# Fitting a minibinder to a DUF4288 protein

A tyrosine sat in the middle of this binding site, on a strand flanked by a helix and a long loop. It belonged to the target, a DUF4288 domain-containing protein from Micromonospora, and its partner was a 66-residue minibinder. All structures and binding effects here were computed, not measured, and may be mistaken.

Target sequence: MDRPSGEAQLSEVGWFSVRCVFRVGSDPRGQSYEEWLTLWRAESFDQAIELAEAEALGYAADRTDTIFAGLTQAYRMFDAPRHGAEIFSLIRDSELNPQAYLTAYFDTGQERQGDVWAVSDEGCRP

Starting binder: MELVAQIRAGDEVVDIYLEDEDKKVPASIINQAFELQINEEFKTTTLKDKDGNEVEFVVEKRKLKQ

Computed backbone of the complex, before any changes:
């Protein structure tokens, strides 16, 4: 290791957490959205996003009703992933109390596994 | 300032810079950046964190090479 600048490690290689958004379902009455978080080792934001979008497009192409919505958000991680590492953080300003906040955004009663049971039940057993 | 987040939508790219050790970006800044239909290449915004400390964000919008 004969590099004099310690800061080069971020400009050379870093870890990025990337969020991609998909629309699932071809009918407005049965559509939903999936947010996909992935981790990438890359030399830049541009590279990390290109890798993530390529994976996202492949994911959507393997599914009948899924479209990559075209929004990609990347964040530089503080450190490489490790046990207990924070890989994603989003701060929302809100006047809701904790329970109301969770109901509004996390457990609304509108979440479900979609059609996973229907696909699994096609054979009636695993 | 350090580039801490990048948002891509189609051929538009928004770079978000801040001077902060923990590199966390509030959703309000991300929302502002995503909603910008600006021809400007940058915008500087100062917000206060929950402890009242000022945090400066620079948002730069650019296009991918066409």
């Amino acid at each position: 290791m004969d590099r004099p600048s310690g800061e080069a490690q971020l400009s050379e290689v870093g870890w990025f957490s990337v969020r991609c958004v998909f629309r699932v379902g071809s009918d407005p009455r049965g559509q939903s959205y999936e947010e996909w978080l992935t981790l990438w080792r890359a030399e830049s934001f541009d590279q990390a996003i290109e890798l993530a979008e390529a994976e996202a497009l492949g994911y959507a192409a393997d599914r009948t009703d899924t479209i990559f919505a075209g929004l990609t958000q990347a964040y530089r991680m503080f450190d490489a992933p490790r046990h207990g590492a924070e890989i994603f953080s989003l701060i929302r300003d809100s006047e809701l109390n904790p329970q109301a906040y969770l109901t509004a955004y996390f457990d609304t009663g509108q979440e479900r596994q979609g059609d996973v049971w229907a696909v699994s039940d096609e054979g009636c057993r695993p | 300032m350090e580039l801490v987040a990048q948002i891509r939508a189609g051929d538009e790219v928004v770079d978000i810079y801040l001077e902060d050790e923990d590199k966390k970006v509030p959703a309000s800044i991300i929302n502002q950046a995503f909603e910008l239909q600006i021809n400007e290449e940058f915008k500087t915004t100062t917000l206060k964190d929950k402890d009242g400390n000022e945090v400066e964000f620079v948002v730069e919008k650019r296009k991918l090479k066409q």

In the starting model, the binder's first strand paired with the target's backbone at T72, A74 and R76. Binder residues A5 and I30 rested against that tyrosine, Y75. Each variant was built on the current lead, the best design up to that point.

## E21→M and A27→H

The binder's loop residue E21 grazed target F78, while A27, in its first helix, shared a backbone hydrogen bond with target I91. Under E21→M and A27→H, predicted affinity hardly moved, and the starting design stayed.

M21 still only grazed F78. H27 lay against target Y75, E86, I87 and F88, hydrogen bonding to E86 and I87. These contacts may merely have compensated for the lost bond to I91.

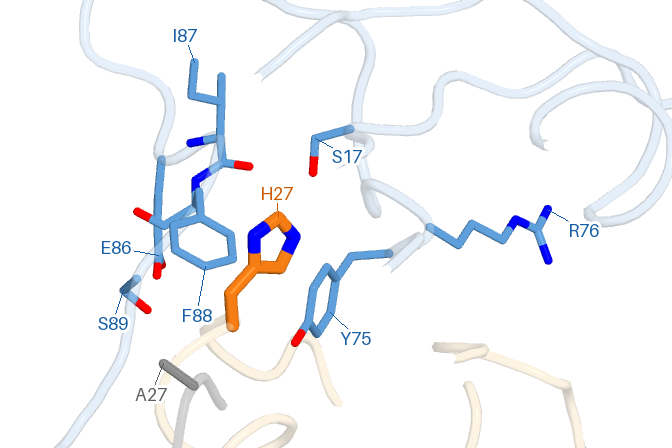
A27→H near target Y75, E86, I87 and F88, with the old binder overlaid on the new pose, the old side chain gray, the new one orange and target residues blue. Dashes in these pictures mark polar contacts in a single prediction; the discussion ignores those that don't recur across predictions.

## A9→F and A27→T

A9, on the binder's first strand, brushed target G70 and L71, and A27 had its backbone bond to I91. Against the current lead, A9→F with A27→T likely won on binding, and both were carried forward.

F9 settled against G70 and L71, and T27 against target Y75 and F88. Both larger side chains plausibly covered surface that alanine could not reach, though their contributions were not separated.

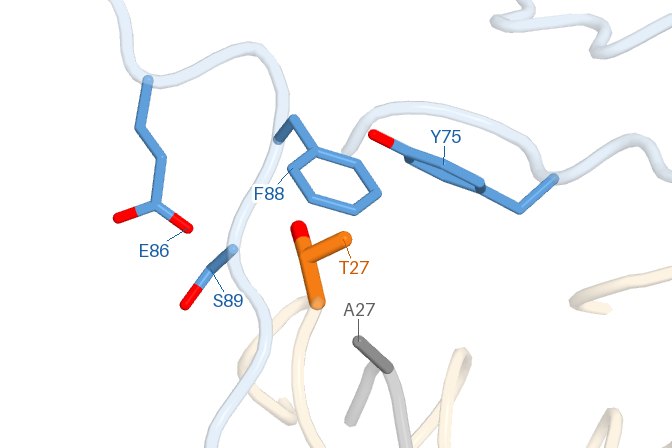
A27→T among target Y75, E86, F88 and S89, with the old binder overlaid on the new pose.

## K24→N and S28→Q

The binder's loop residue K24 touched target F78 and formed a salt bridge with D79, while helix residue S28 nestled against S89 and I91. With K24→N and S28→Q, the design likely ranked far below the current lead as a binder.

No reliable bound arrangement emerged. Losing the lysine's charge could have hurt, as could forcing a longer glutamine against the target's loop.

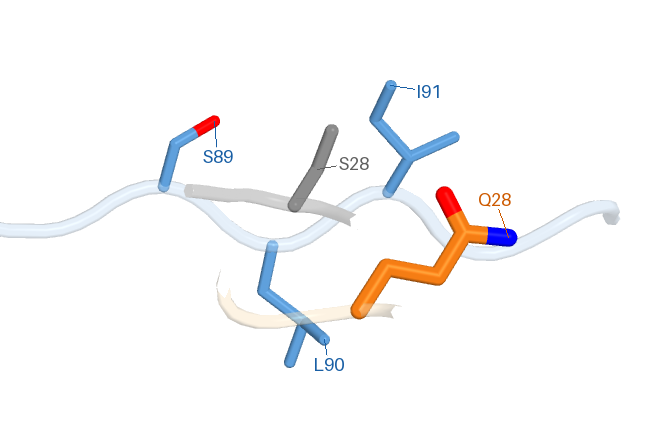
S28→Q beside target S89, L90 and I91, with the variant overlaid on the earlier pose.

## L3→V

L3, on the binder's first strand, leaned on F45 in the target's helix. After L3→V, the binder was expected to bind about as before, so leucine stayed.

Valine still reached F45, suggesting that either hydrophobic side chain was enough for this contact.

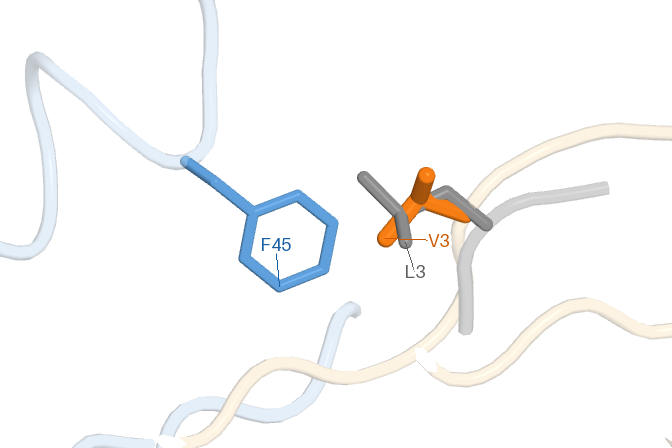
L3→V next to target F45.

## F9→N

The binder's F9 covered target G70 and L71. For F9→N, the affinity prediction came back essentially flat, and the lead kept phenylalanine.

N9 retained contact with L71, and binder T27 gained a hydrogen bond to target E86. The aromatic ring therefore seemed dispensable.

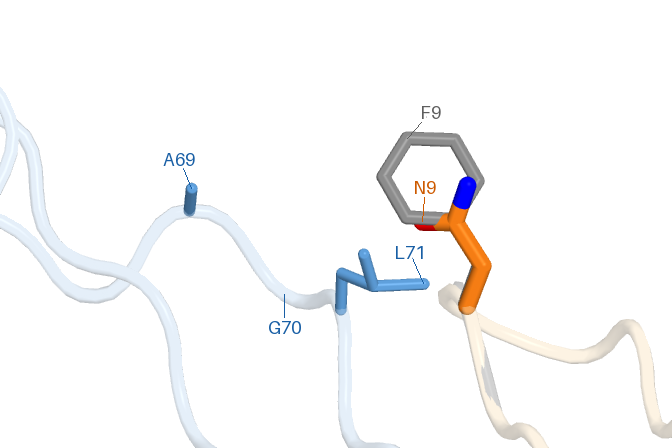
F9→N beside target A69, G70 and L71.

## Q37→S

Q37, in the binder's first helix, had no lasting contact with the target. Under Q37→S, predicted affinity rose, and this variant became the current lead.

Serine made no lasting contact either. Elsewhere, binder L18 met target F78 and T27 gained hydrogen bonds to E86 and S89, while binder N31 and F34 lost touch with target F88 and Q73, respectively. The helix may have settled differently, but contacts at position 37 did not explain the gain.

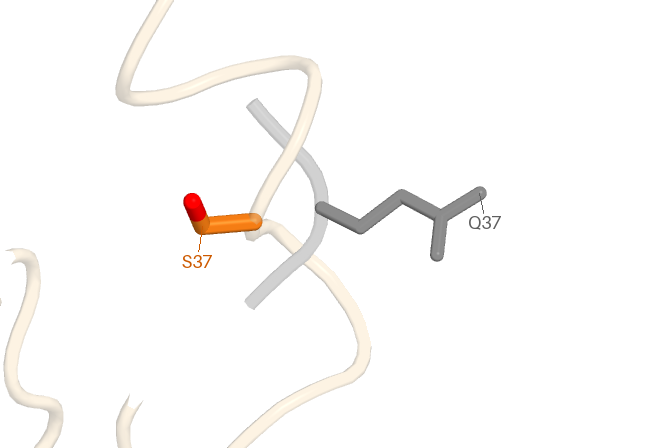
Q37→S, with the old binder overlaid on the new pose and no target residue close enough to draw.

## V4→W and Q6→M

Binder V4 paired with the backbone of target R76 and touched F78; Q6 paired with A74 and lay against F45 and I49. Against the current lead, V4→W with Q6→M likely lost heavily on binding.

The variant could not be placed on the target with confidence. A bulky tryptophan might have disrupted the strand pairing, although methionine could have shared the blame.

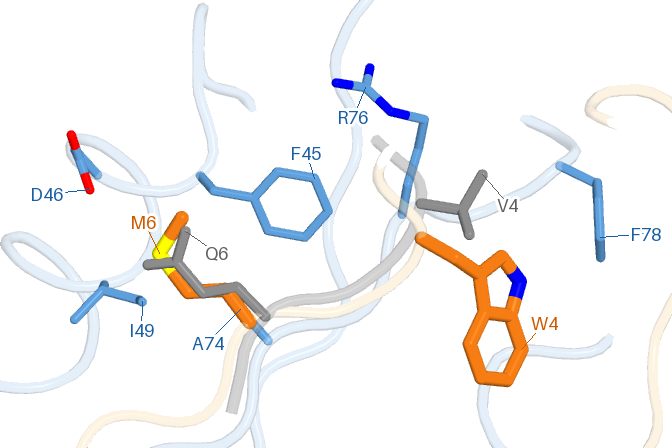
V4→W and Q6→M near target F45, I49, A74, R76 and F78.

## S28→E

The binder's S28 now hydrogen bonded to target S89 through both backbone and side chain, and also touched L90 and I91. With S28→E, the binder likely ranked far below the current lead.

Its bound position became uncertain. As with glutamine earlier, the longer side chain probably did not fit where the two backbones came so close. This time no second mutation clouded the result.

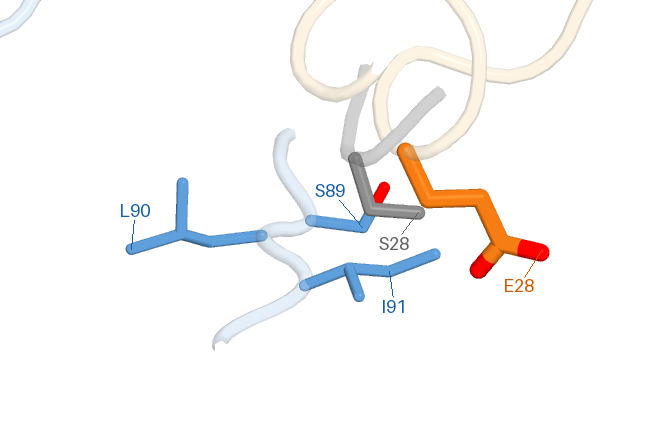
S28→E against target S89, L90 and I91.

## R8→E and I29→M

The binder's strand residue R8 formed a salt bridge with target D46, touched I49 and paired with the backbone of T72. Helix residue I29 only skimmed target I91. Carrying R8→E and I29→M, the binder was predicted to bind far less readily.

The model offered no trustworthy complex. Placing a negative charge beside D46 was a plausible cause, though I29→M was never tested separately.

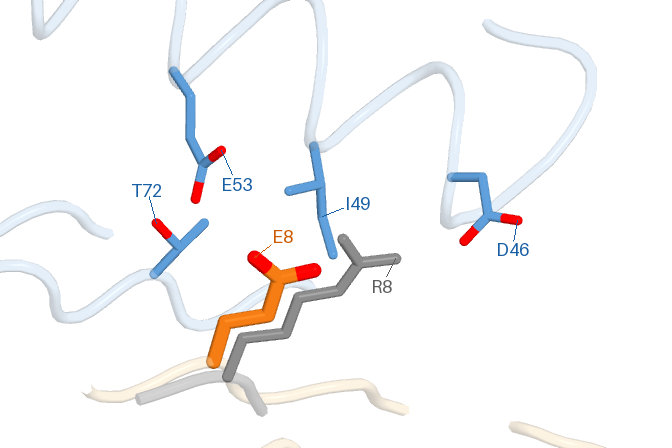
R8→E near target D46, I49, E53 and T72.

## Q32→K and F34→Y

In the binder's helix, Q32 brushed target I91 and F34 had no steady partner on the target. For Q32→K with F34→Y, the affinity prediction pointed up, and both joined the current lead.

K32 formed a salt bridge with target D93, while Y34 only grazed Q73. Binder N31 also gained contact with target L90 and a hydrogen bond to the backbone of S89, though T27's backbone lost its bond to S89. The new charge pair seemed the simplest explanation, but either mutation could have contributed.

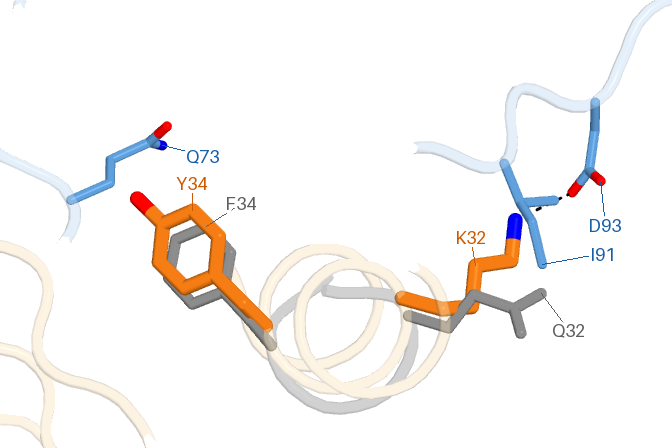
Q32→K and F34→Y with target Q73, I91 and D93.

## T27→S and N31→S

Binder T27 touched target Y75 and F88 and hydrogen bonded to E86 and S89. One helical turn along, N31 touched Y75 and L90 and hydrogen bonded to Y75 and the S89 backbone. Under T27→S and N31→S, modelled affinity fell sharply.

S27 kept the hydrogen bonds but lost F88, and S31 merely rested against Y75. Binder L18 also let go of target F78. Threonine's methyl group, asparagine's reach or both apparently mattered.

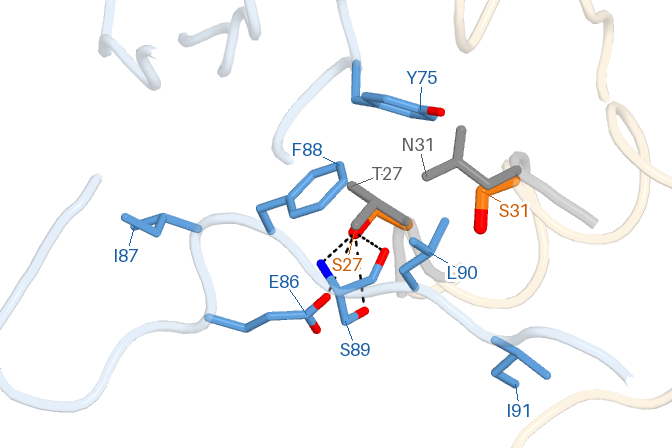
T27→S and N31→S facing target Y75, E86, F88, S89 and L90.

## S28→L and I30→L

Binder S28 held the target's loop from S89 to I91, while I30 leaned on Y75. Against the current lead, S28→L with I30→L likely lost on binding by a wide margin.

L30 still met Y75, but L28 found no stable contact, and neighboring T27 lost its hydrogen bonds to S89. Polar, charged and hydrophobic replacements for S28 had all appeared in much poorer variants, which suggested a size limit, a need for the hydroxyl, or both.

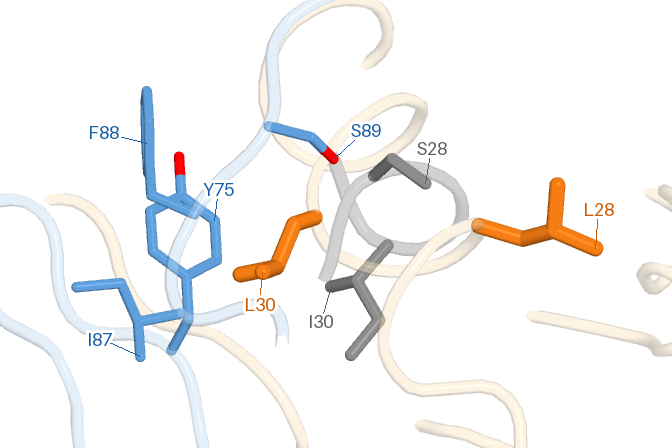
S28→L and I30→L near target Y75, I87, F88 and S89, with the old binder overlaid on the new pose.

## T27→A and N31→G

T27 and N31 tied the binder's helix to target Y75 and the loop around S89. With T27→A and N31→G, the design likely ranked far beneath the current lead as a binder.

Both new residues made only glancing contacts, and binder S28 lost hydrogen bonds to S89. Trimming these side chains probably loosened the surrounding network, and glycine may also have destabilized the helix.

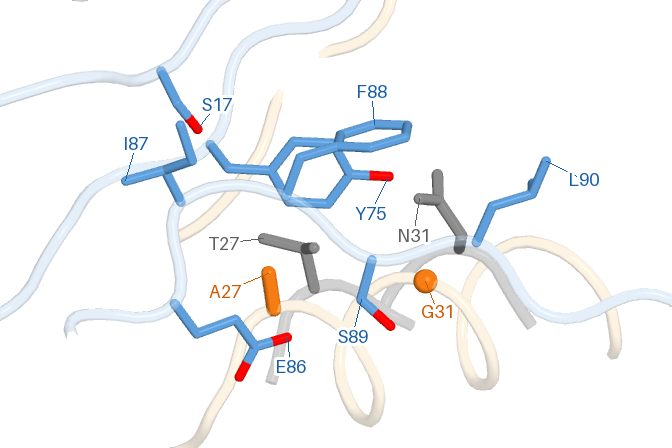
T27→A and N31→G opposite target Y75, E86, F88, S89 and L90.

## E2→W and N31→I

The binder's strand residue E2 formed a salt bridge with target R76, and N31 hydrogen bonded to Y75 and S89. Given E2→W and N31→I, the binder was expected to bind much less readily.

W2 lay against R76 and F78, and I31 against Y75, F88 and L90, but those polar links were gone. Hydrophobic contact seemingly made a poor substitute at one or both positions.

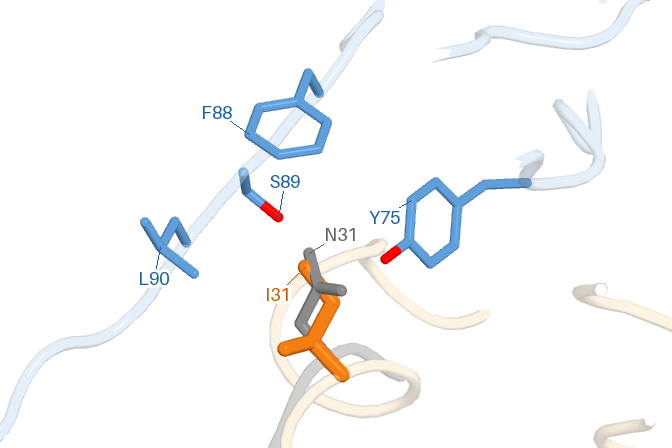
N31→I among target Y75, F88, S89 and L90.

## Q6→F and I7→M

On the binder's first strand, Q6 touched target F45 and I49 and paired with A74, while I7 touched Q73. For Q6→F with I7→M, the affinity prediction dropped steeply.

Both positions kept their contacts, and M7 added Y75. However, binder R8 lost its salt bridge to D46 and its contact with I49. Residues two apart on a strand point the same way, so the new ring may have displaced the arginine.

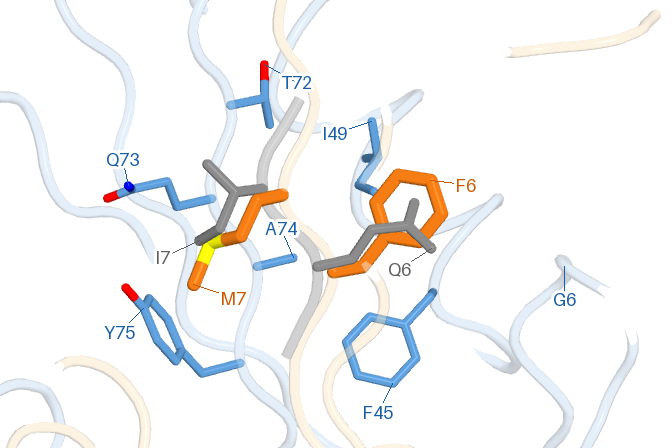
Q6→F and I7→M near target F45, I49, Q73, A74 and Y75.

## E2→W and P26→F

Binder E2 paired its charge with target R76, while P26, in the loop before the helix, skimmed E86 and S89. Under E2→W and P26→F, computed affinity fell a long way.

W2 contacted target L10 and R76, F26 met E86, and binder N31 lost L90. Both variants with W2 gave up the salt bridge, a possible common cause, but removing a rigid proline could also have unsettled the start of the helix.

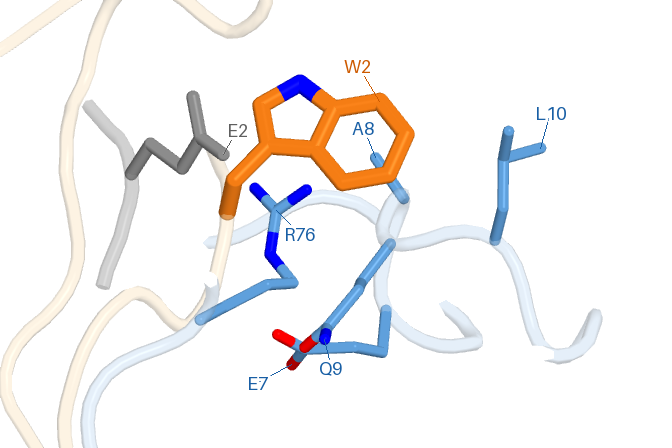
E2→W near target Q9, L10 and R76.

## The final design and what the target wanted

The best design emerged from the Q32→K and F34→Y variant and also carried A9→F, A27→T and Q37→S. It was predicted to bind far better than the start, with a confidently modelled interface.

Final binder: MELVAQIRFGDEVVDIYLEDEDKKVPTSIINKAYELSINEEFKTTTLKDKDGNEVEFVVEKRKLKQ

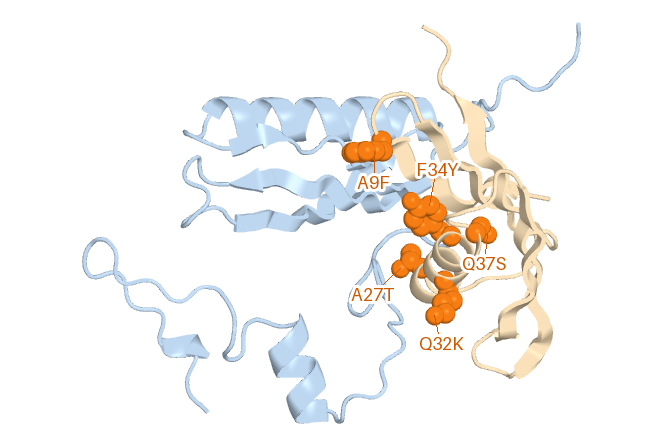
The final complex, with the target pale blue, the binder pale orange and side chains that differ from the start as orange spheres.

The predictions favored a binder strand paired with target T72, A74 and R76, with complementary charges near its ends: E2 for target R76 and R8 for D46. Binder position 3 accepted leucine or valine, and position 9 phenylalanine or asparagine. Variants with aromatics at 2, 4 or 6 fared much worse, though each carried a second mutation. Nearby, binder V4, L18, K24 and V25 gathered around target F78.

On the binder's helix, the predictions favored compact polar residues, T27, S28 and N31, against target Y75 and the loop from E86 to I91, with hydrophobic I30 on Y75 and positive K32 near D93. They argued against shrinking positions 27 and 31 together, against giving up salt bridges and, most clearly, against a large side chain at position 28.